Designing a minibinder against a bacterial SDR oxidoreductase

The target is a segment of a bacterial NAD(P)-dependent oxidoreductase of the short-chain dehydrogenase/reductase (SDR) family. The site comprises a strand, a neighbouring helix and the loops beside them. An 85-residue minibinder lays its first helix against this surface and pairs a strand of its own with the target's.

Target sequence: KVALVTGASRGIGRAIAMRLANDGALVVIHYGRNKAAADETISEIESNGGKAFLIEAELNSIDGVKKLVEQLKNELQVRVGTSEIDILVNNAGIGTQGTGA

Starting binder: SLLLLQILQFLELFKGLGVKIEAYFLGDESKLSKEEKKLYNYMQKEFKKVKKEVKKIKDPKEREKKIDKFMEKMEKEIKKFEASQ

All structures and binding outcomes here are computed, not measured. Each round mutates the parent, the best binder so far, and is judged against it.

Round 1. The binder is changed by G16A+V19I. Gly16, in its first helix, grazes target Val69 and Lys73, while Val19, in the following loop, packs on target Ile85, Ile87 and Leu88. What follows for predicted binding is impairment. Ala16 rests on target Val69, but Ile19 makes no lasting contact. The extra carbon at 19 may fit poorly, though either mutation could be responsible.

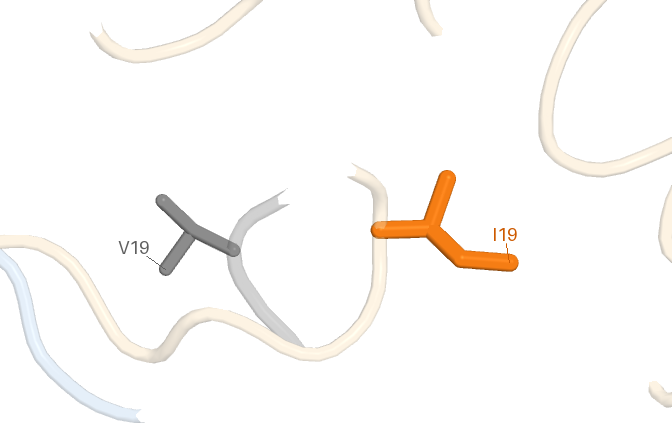
V19I, old binder overlaid on the new pose, with no target residue near enough to draw; close-ups show old side chains gray, new ones orange and target residues blue. The close-ups each come from a single predicted structure, whose polar contacts are dashed; a bond that most other predictions lack is treated as absent in the text.

Round 2. F10L+L17V+L26P alters the binder's helix and strand. Phe10 packs on target Leu88 and Asn90, Leu17 on target Val69, Leu72 and Ile85, and Leu26 hydrogen-bonds to the backbone of target Asn90. With these mutations, the predicted verdict is severe impairment. No reliable binding arrangement emerges. Two hydrophobic side chains shrink, and proline lacks the amide hydrogen used in strand pairing, so several causes are plausible.

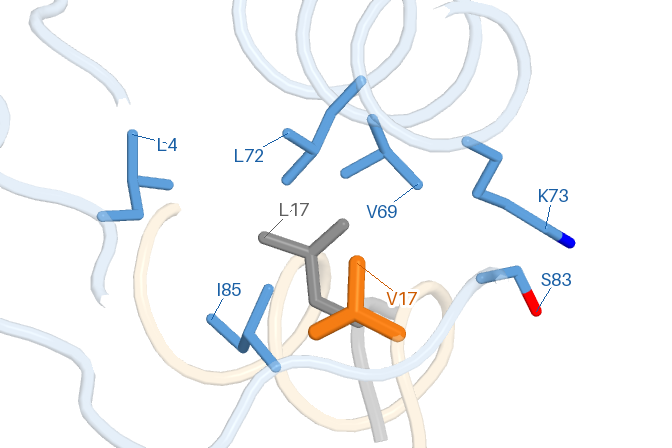
L17V among target Val69, Leu72 and Ile85.

Round 3. In L17V+I21L, the old Leu17 lies on target Val69, Leu72 and Ile85, and loop residue Ile21 on target Lys1 and Asp86. Predicted binding verdict: worsened. Both replacements keep these neighbours, but Val17 loses the backbone hydrogen bond to target Ile85. Valine is shorter than leucine and less suited to a helix, which may explain the cost.

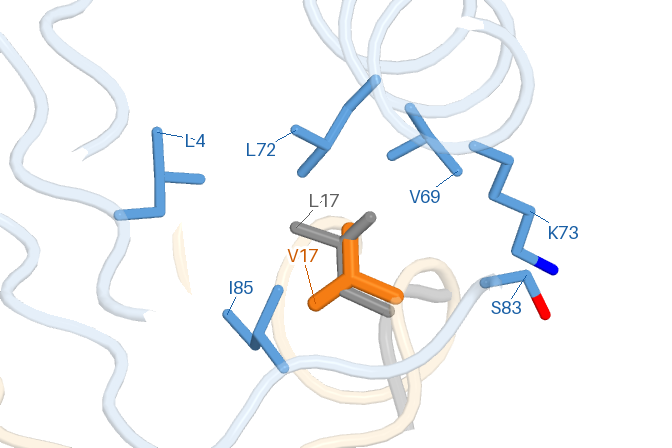
L17V with target Val69, Leu72, Lys73 and Ile85.

Round 4. The Q9F+E12S variant changes two helix positions. Gln9 hydrogen-bonds to the backbone of target Leu59, and both it and Glu12 pack on target Val65. The variant is modelled as the weaker binder. The pose shifts, Phe9 spreads over target Leu59 to Ile62 and Val65, and Ser12 hardly reaches the surface. The ring's wider contact apparently does not repay a lost hydrogen bond and a shortened neighbour.

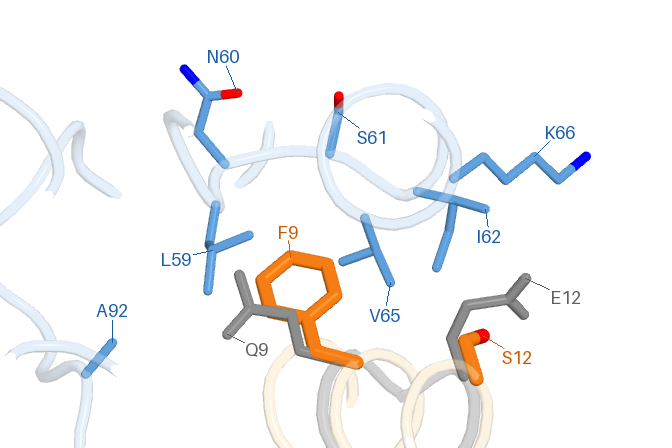
Q9F+E12S beside target Leu59, Ile62, Val65 and Lys66.

Round 5. V19D+K20H changes the binder's loop, where Val19 covers target Ile85, Ile87 and Leu88, and Lys20 forms a salt bridge with target Asp86 and a backbone bond with target Ile85. Relative to the parent, the predicted association weakens. Asp19 has no stable partner, and His20 only hydrogen-bonds to target Glu84. A carboxylate suits the hydrophobic patch poorly, and histidine, mostly neutral, is probably a poor substitute in the salt bridge.

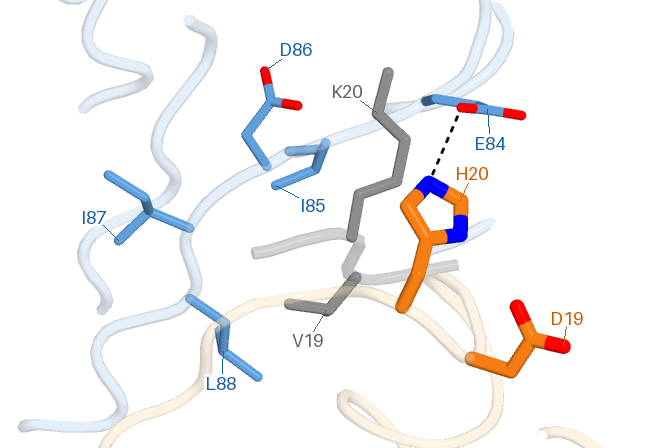
V19D+K20H near target Glu84, Ile85, Asp86, Ile87 and Leu88.

Round 6. F10V+E22P replaces Phe10, which lies on target Leu88 and Asn90, and Glu22, whose backbone pairs with target Asp86 and Leu88. As a result, much predicted affinity is lost. The binder finds no dependable position. Proline probably disrupts the paired strands, while valine fills far less space than the ring.

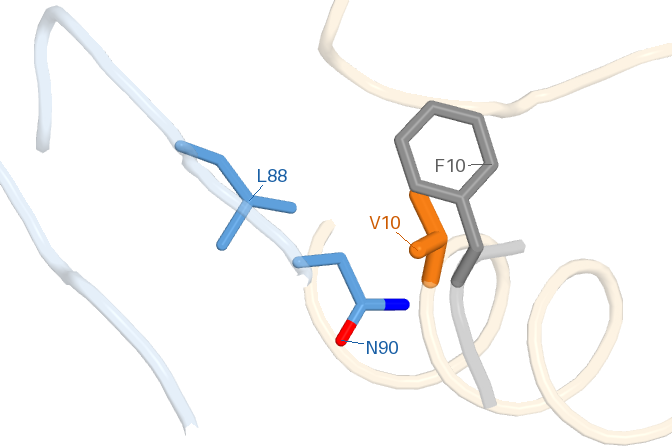
F10V with target Leu88 and Asn90.

Round 7. The binder is changed by Q6D+Y24W. Helix residue Gln6 touches target Ile94, while strand residue Tyr24 packs on target Val89 and pairs with the backbone of target Leu88 and Asn90. What follows for computed binding is a large impairment. With no credible complex, contacts cannot explain the result. A charge beside target Ile94 or a bulkier ring on the strand could be the obstacle.

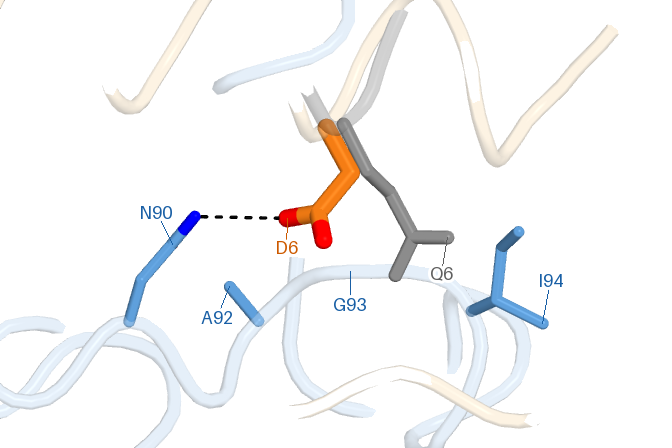
Q6D near target Asn90, Ala92, Gly93 and Ile94.

Round 8. E12Y+G27Y+K48E replaces Glu12, which packs on target Val65 and Lys66, and two residues without regular target contact, Gly27 just past the binder's strand and Lys48 in its second helix. With these mutations, the predicted verdict is improvement. Tyr12 packs on target Ile62, Tyr27 brushes target Gly93 and Ile94, and Glu48 stays clear. The rings may cover hydrophobic surface better, although no mutation is tested alone. All three enter the parent.

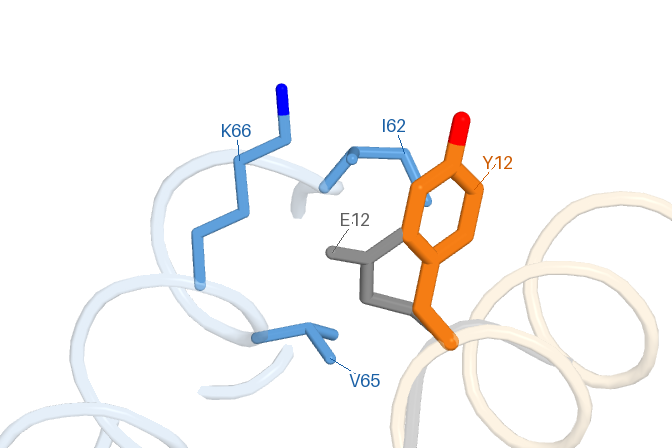
E12Y beside target Ile62, Val65 and Lys66.

Round 9. V19E+K20R alters Val19, on target Ile85, Ile87 and Leu88, and Lys20, the partner of target Asp86. Predicted binding verdict: worsened. Glu19 loses its hold, Arg20 only skims target Asp86, and the backbone bonds from binder residues 17 and 21 disappear. Since arginine preserves the charge at 20, the acid at 19 is the likelier cause.

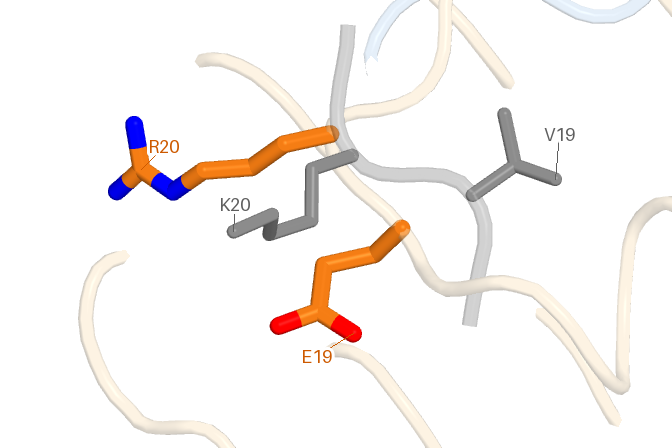
V19E+K20R, old binder overlaid on the new pose, with no target residue near enough to draw.

Round 10. The L2I+I7F variant changes two residues early in the binder's helix, neither of which consistently touches the target in this parent. It is modelled as the stronger binder. Ile2 just reaches target Gly93 and Thr96, and Phe7 makes no lasting contact. The contacts do not explain the gain, which might arise within the binder itself. Both mutations are carried forward.

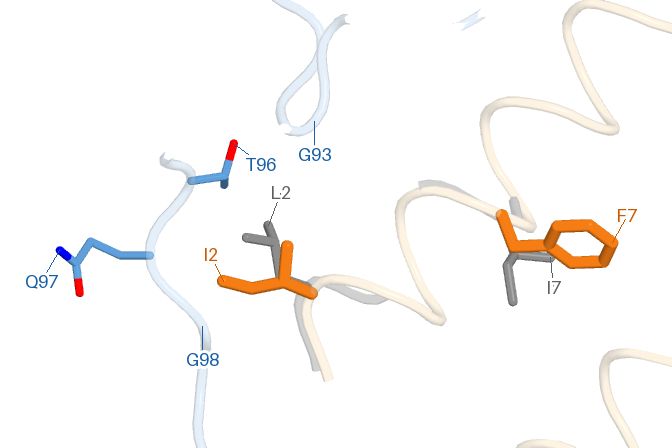
L2I+I7F with target Gly93, Thr96, Gln97 and Gly98.

Round 11. F10L+A23M replaces Phe10, on target Leu88 and Asn90, and strand residue Ala23, which grazes target Leu88. Relative to the parent, the predicted association weakens greatly. Met23 now packs on target Leu88, but Leu10 keeps only target Asn90, and binder Val19 leaves target Ile85 and Ile87. Every variant lacking Phe10 has fared much worse, suggesting that the ring matters, though it is never changed alone.

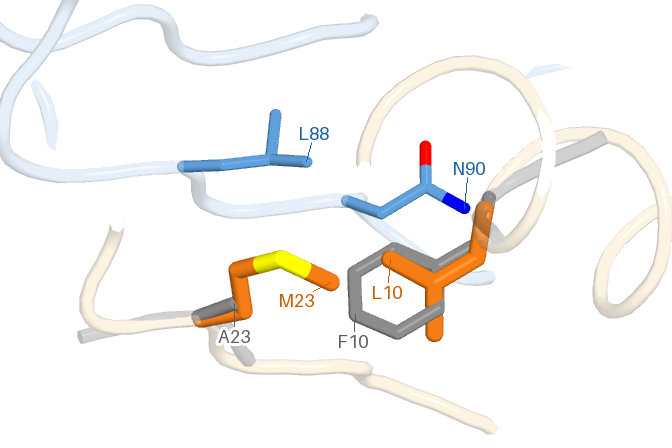
F10L+A23M beside target Leu88 and Asn90.

Round 12. K20R+I21V alters Lys20, salt-bridged to target Asp86, and Ile21, which packs on target Lys1 and Asp86. As a result, predicted affinity is neither clearly gained nor lost. Arg20 bridges both target Glu84 and Asp86, while Val21 keeps its backbone bond but loses target Lys1. Either both changes are tolerated or they offset each other. The parent stays as it is.

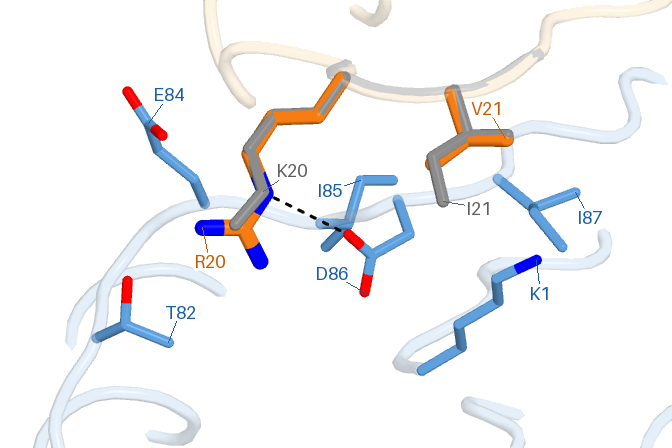
K20R+I21V with target Lys1, Glu84, Ile85 and Asp86.

Round 13. The binder is changed by I2L+K20Y. Ile2 lightly touches target Gly93 and Thr96, and Lys20 binds target Asp86 and the backbone of target Ile85. What follows for predicted binding is impairment. Leu2 still grazes target Gly93, but Tyr20 has no stable contact. Losing the positive charge is a likely cause, although undoing L2I may contribute.

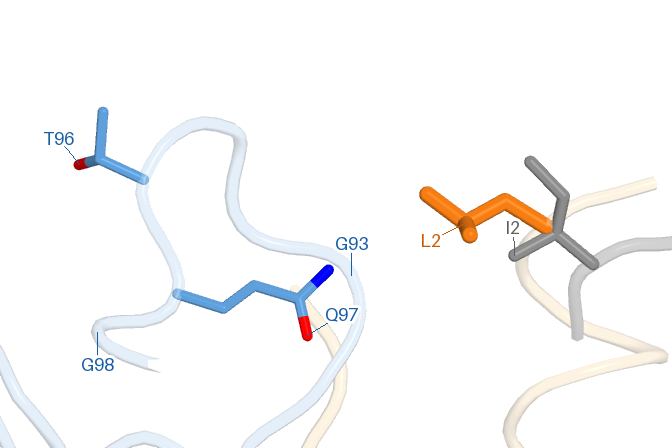
I2L near target Gly93, Thr96, Gln97 and Gly98.

Round 14. L17K+L26V replaces Leu17, on target Val69, Leu72 and Ile85, and Leu26, on target Val89 and Asn91. With these mutations, the predicted verdict is severe impairment. The pose moves, Lys17 lies against target Glu84 instead, and Val26 makes backbone bonds to target Asn90, Ala92 and Gly93. Binder Leu13 also loses target Val65 and Leu68. A charge in place of the hydrophobic anchor at 17 probably unseats the helix.

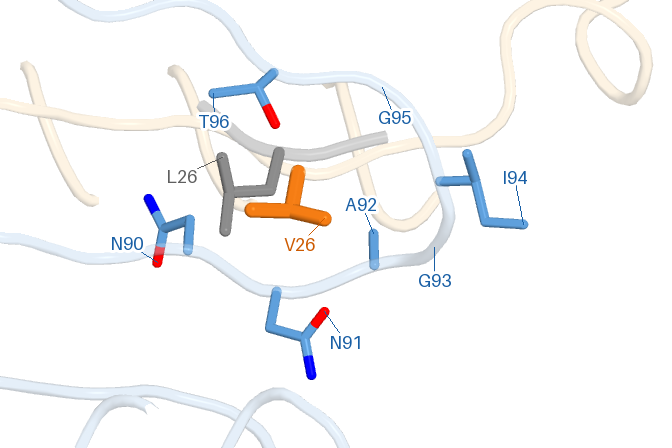
L26V along target Asn90, Asn91, Ala92 and Gly93.

Round 15. The G16E+I21K variant replaces Gly16, which skims target Val69 and Lys73, and Ile21, on target Lys1 and Asp86. It is modelled as the stronger binder. Glu16 packs on target Val69 and forms a salt bridge and a backbone hydrogen bond with target Lys73, while Lys21 keeps the old contacts. The new charge pair may drive the gain, or lysine may suit the neighbouring acidic Asp86. Both mutations join the parent.

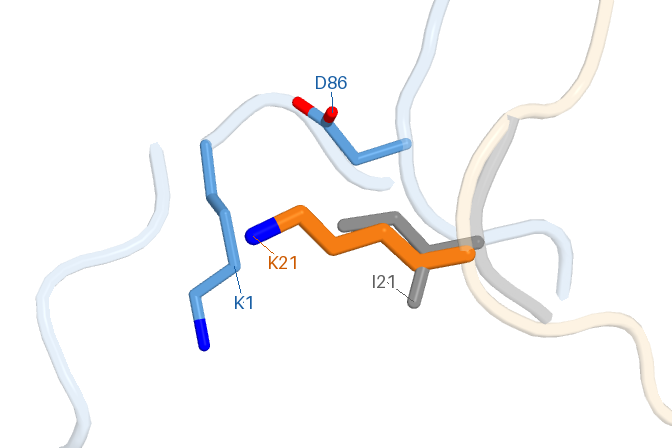
I21K beside target Lys1 and Asp86.

Round 16. Q6A+Y12Q shrinks two helix residues. In this parent, Gln6 packs on target Ala92 and Ile94 and hydrogen-bonds to the backbone of target Gly93, while Tyr12 covers target Val65, Lys66 and Val69. The predicted association weakens. Ala6 scarcely reaches target Ile94, Gln12 packs on target Ile62 and Val65, and binder Glu16 loses its salt bridge. Both larger side chains plausibly help seat the helix.

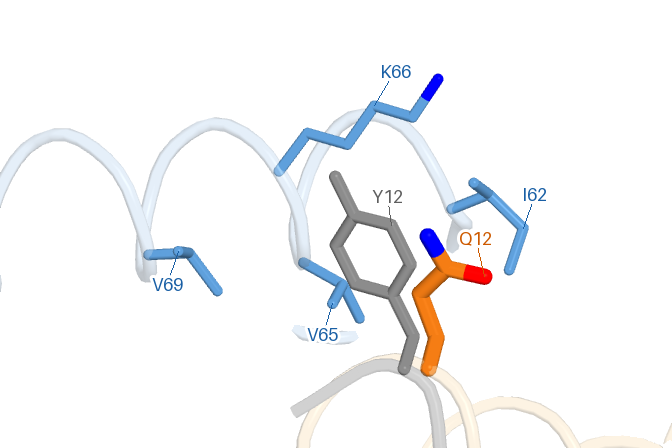
Y12Q with target Ile62, Val65, Lys66 and Val69.

Round 17. L17E+K20R replaces Leu17, now on target Leu72 and Ile85, and Lys20, paired with target Asp86. As a result, much predicted affinity is lost. Glu17 keeps the same neighbours and Arg20 keeps the salt bridge. Arginine appears tolerated in round 12, so the likely cost is a carboxylate held against hydrophobic side chains. Keeping a contact is not enough if its chemistry is mismatched.

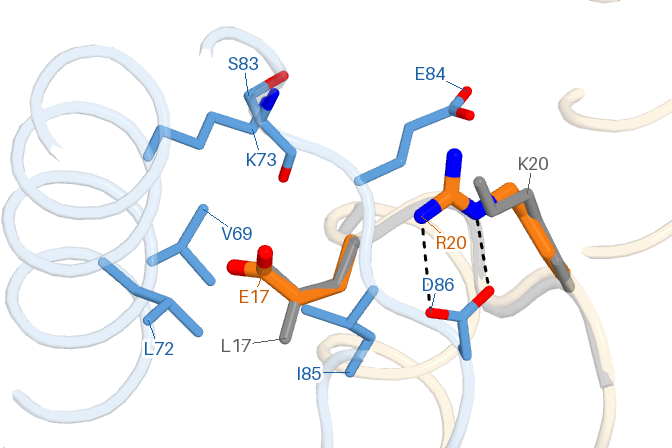
L17E+K20R among target Leu72, Glu84, Ile85 and Asp86.

The best design is that of round 15, carrying L2I+I7F+E12Y+G16E+I21K+G27Y+K48E. It is predicted to bind far better than the starting binder, with a confidently modelled interface.

Final binder: SILLLQFLQFLYLFKELGVKKEAYFLYDESKLSKEEKKLYNYMQKEFEKVKKEVKKIKDPKEREKKIDKFMEKMEKEIKKFEASQ

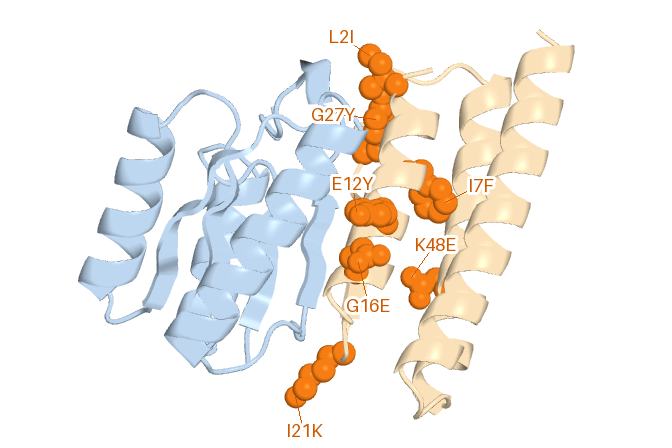
The final complex, target pale blue and binder pale orange, with side chains that differ from the start as orange spheres.

The predictions favor a binder that extends the target's sheet and covers the hydrophobic surface beside it, although mutations made together leave each position's role an inference. Binder residues 20 to 22, 24 and 26 pair their backbones with the target between Ile85 and Ala92. The favored hydrophobic side chains are Phe10 on target Leu88, the unmutated Leu13 on target Val65 and Leu88, Leu17 on target Leu72 and Ile85, and Val19 on target Ile85, Ile87 and Leu88.

Around this core, the models favor tyrosines at 12, over the target's helix, and at 27, by target Ala92 and Gly93. Glutamines at 6 and 9 supply hydrogen bonds to the target's backbone. Charges work best at the rim, with Glu16 facing target Lys73 and lysine or arginine at 20 facing target Asp86, beside Lys21. On these predictions, a design should avoid proline in the pairing strand, charge at 17 or 19, smaller side chains at 10 or 17, and loss of the positive charge at 20.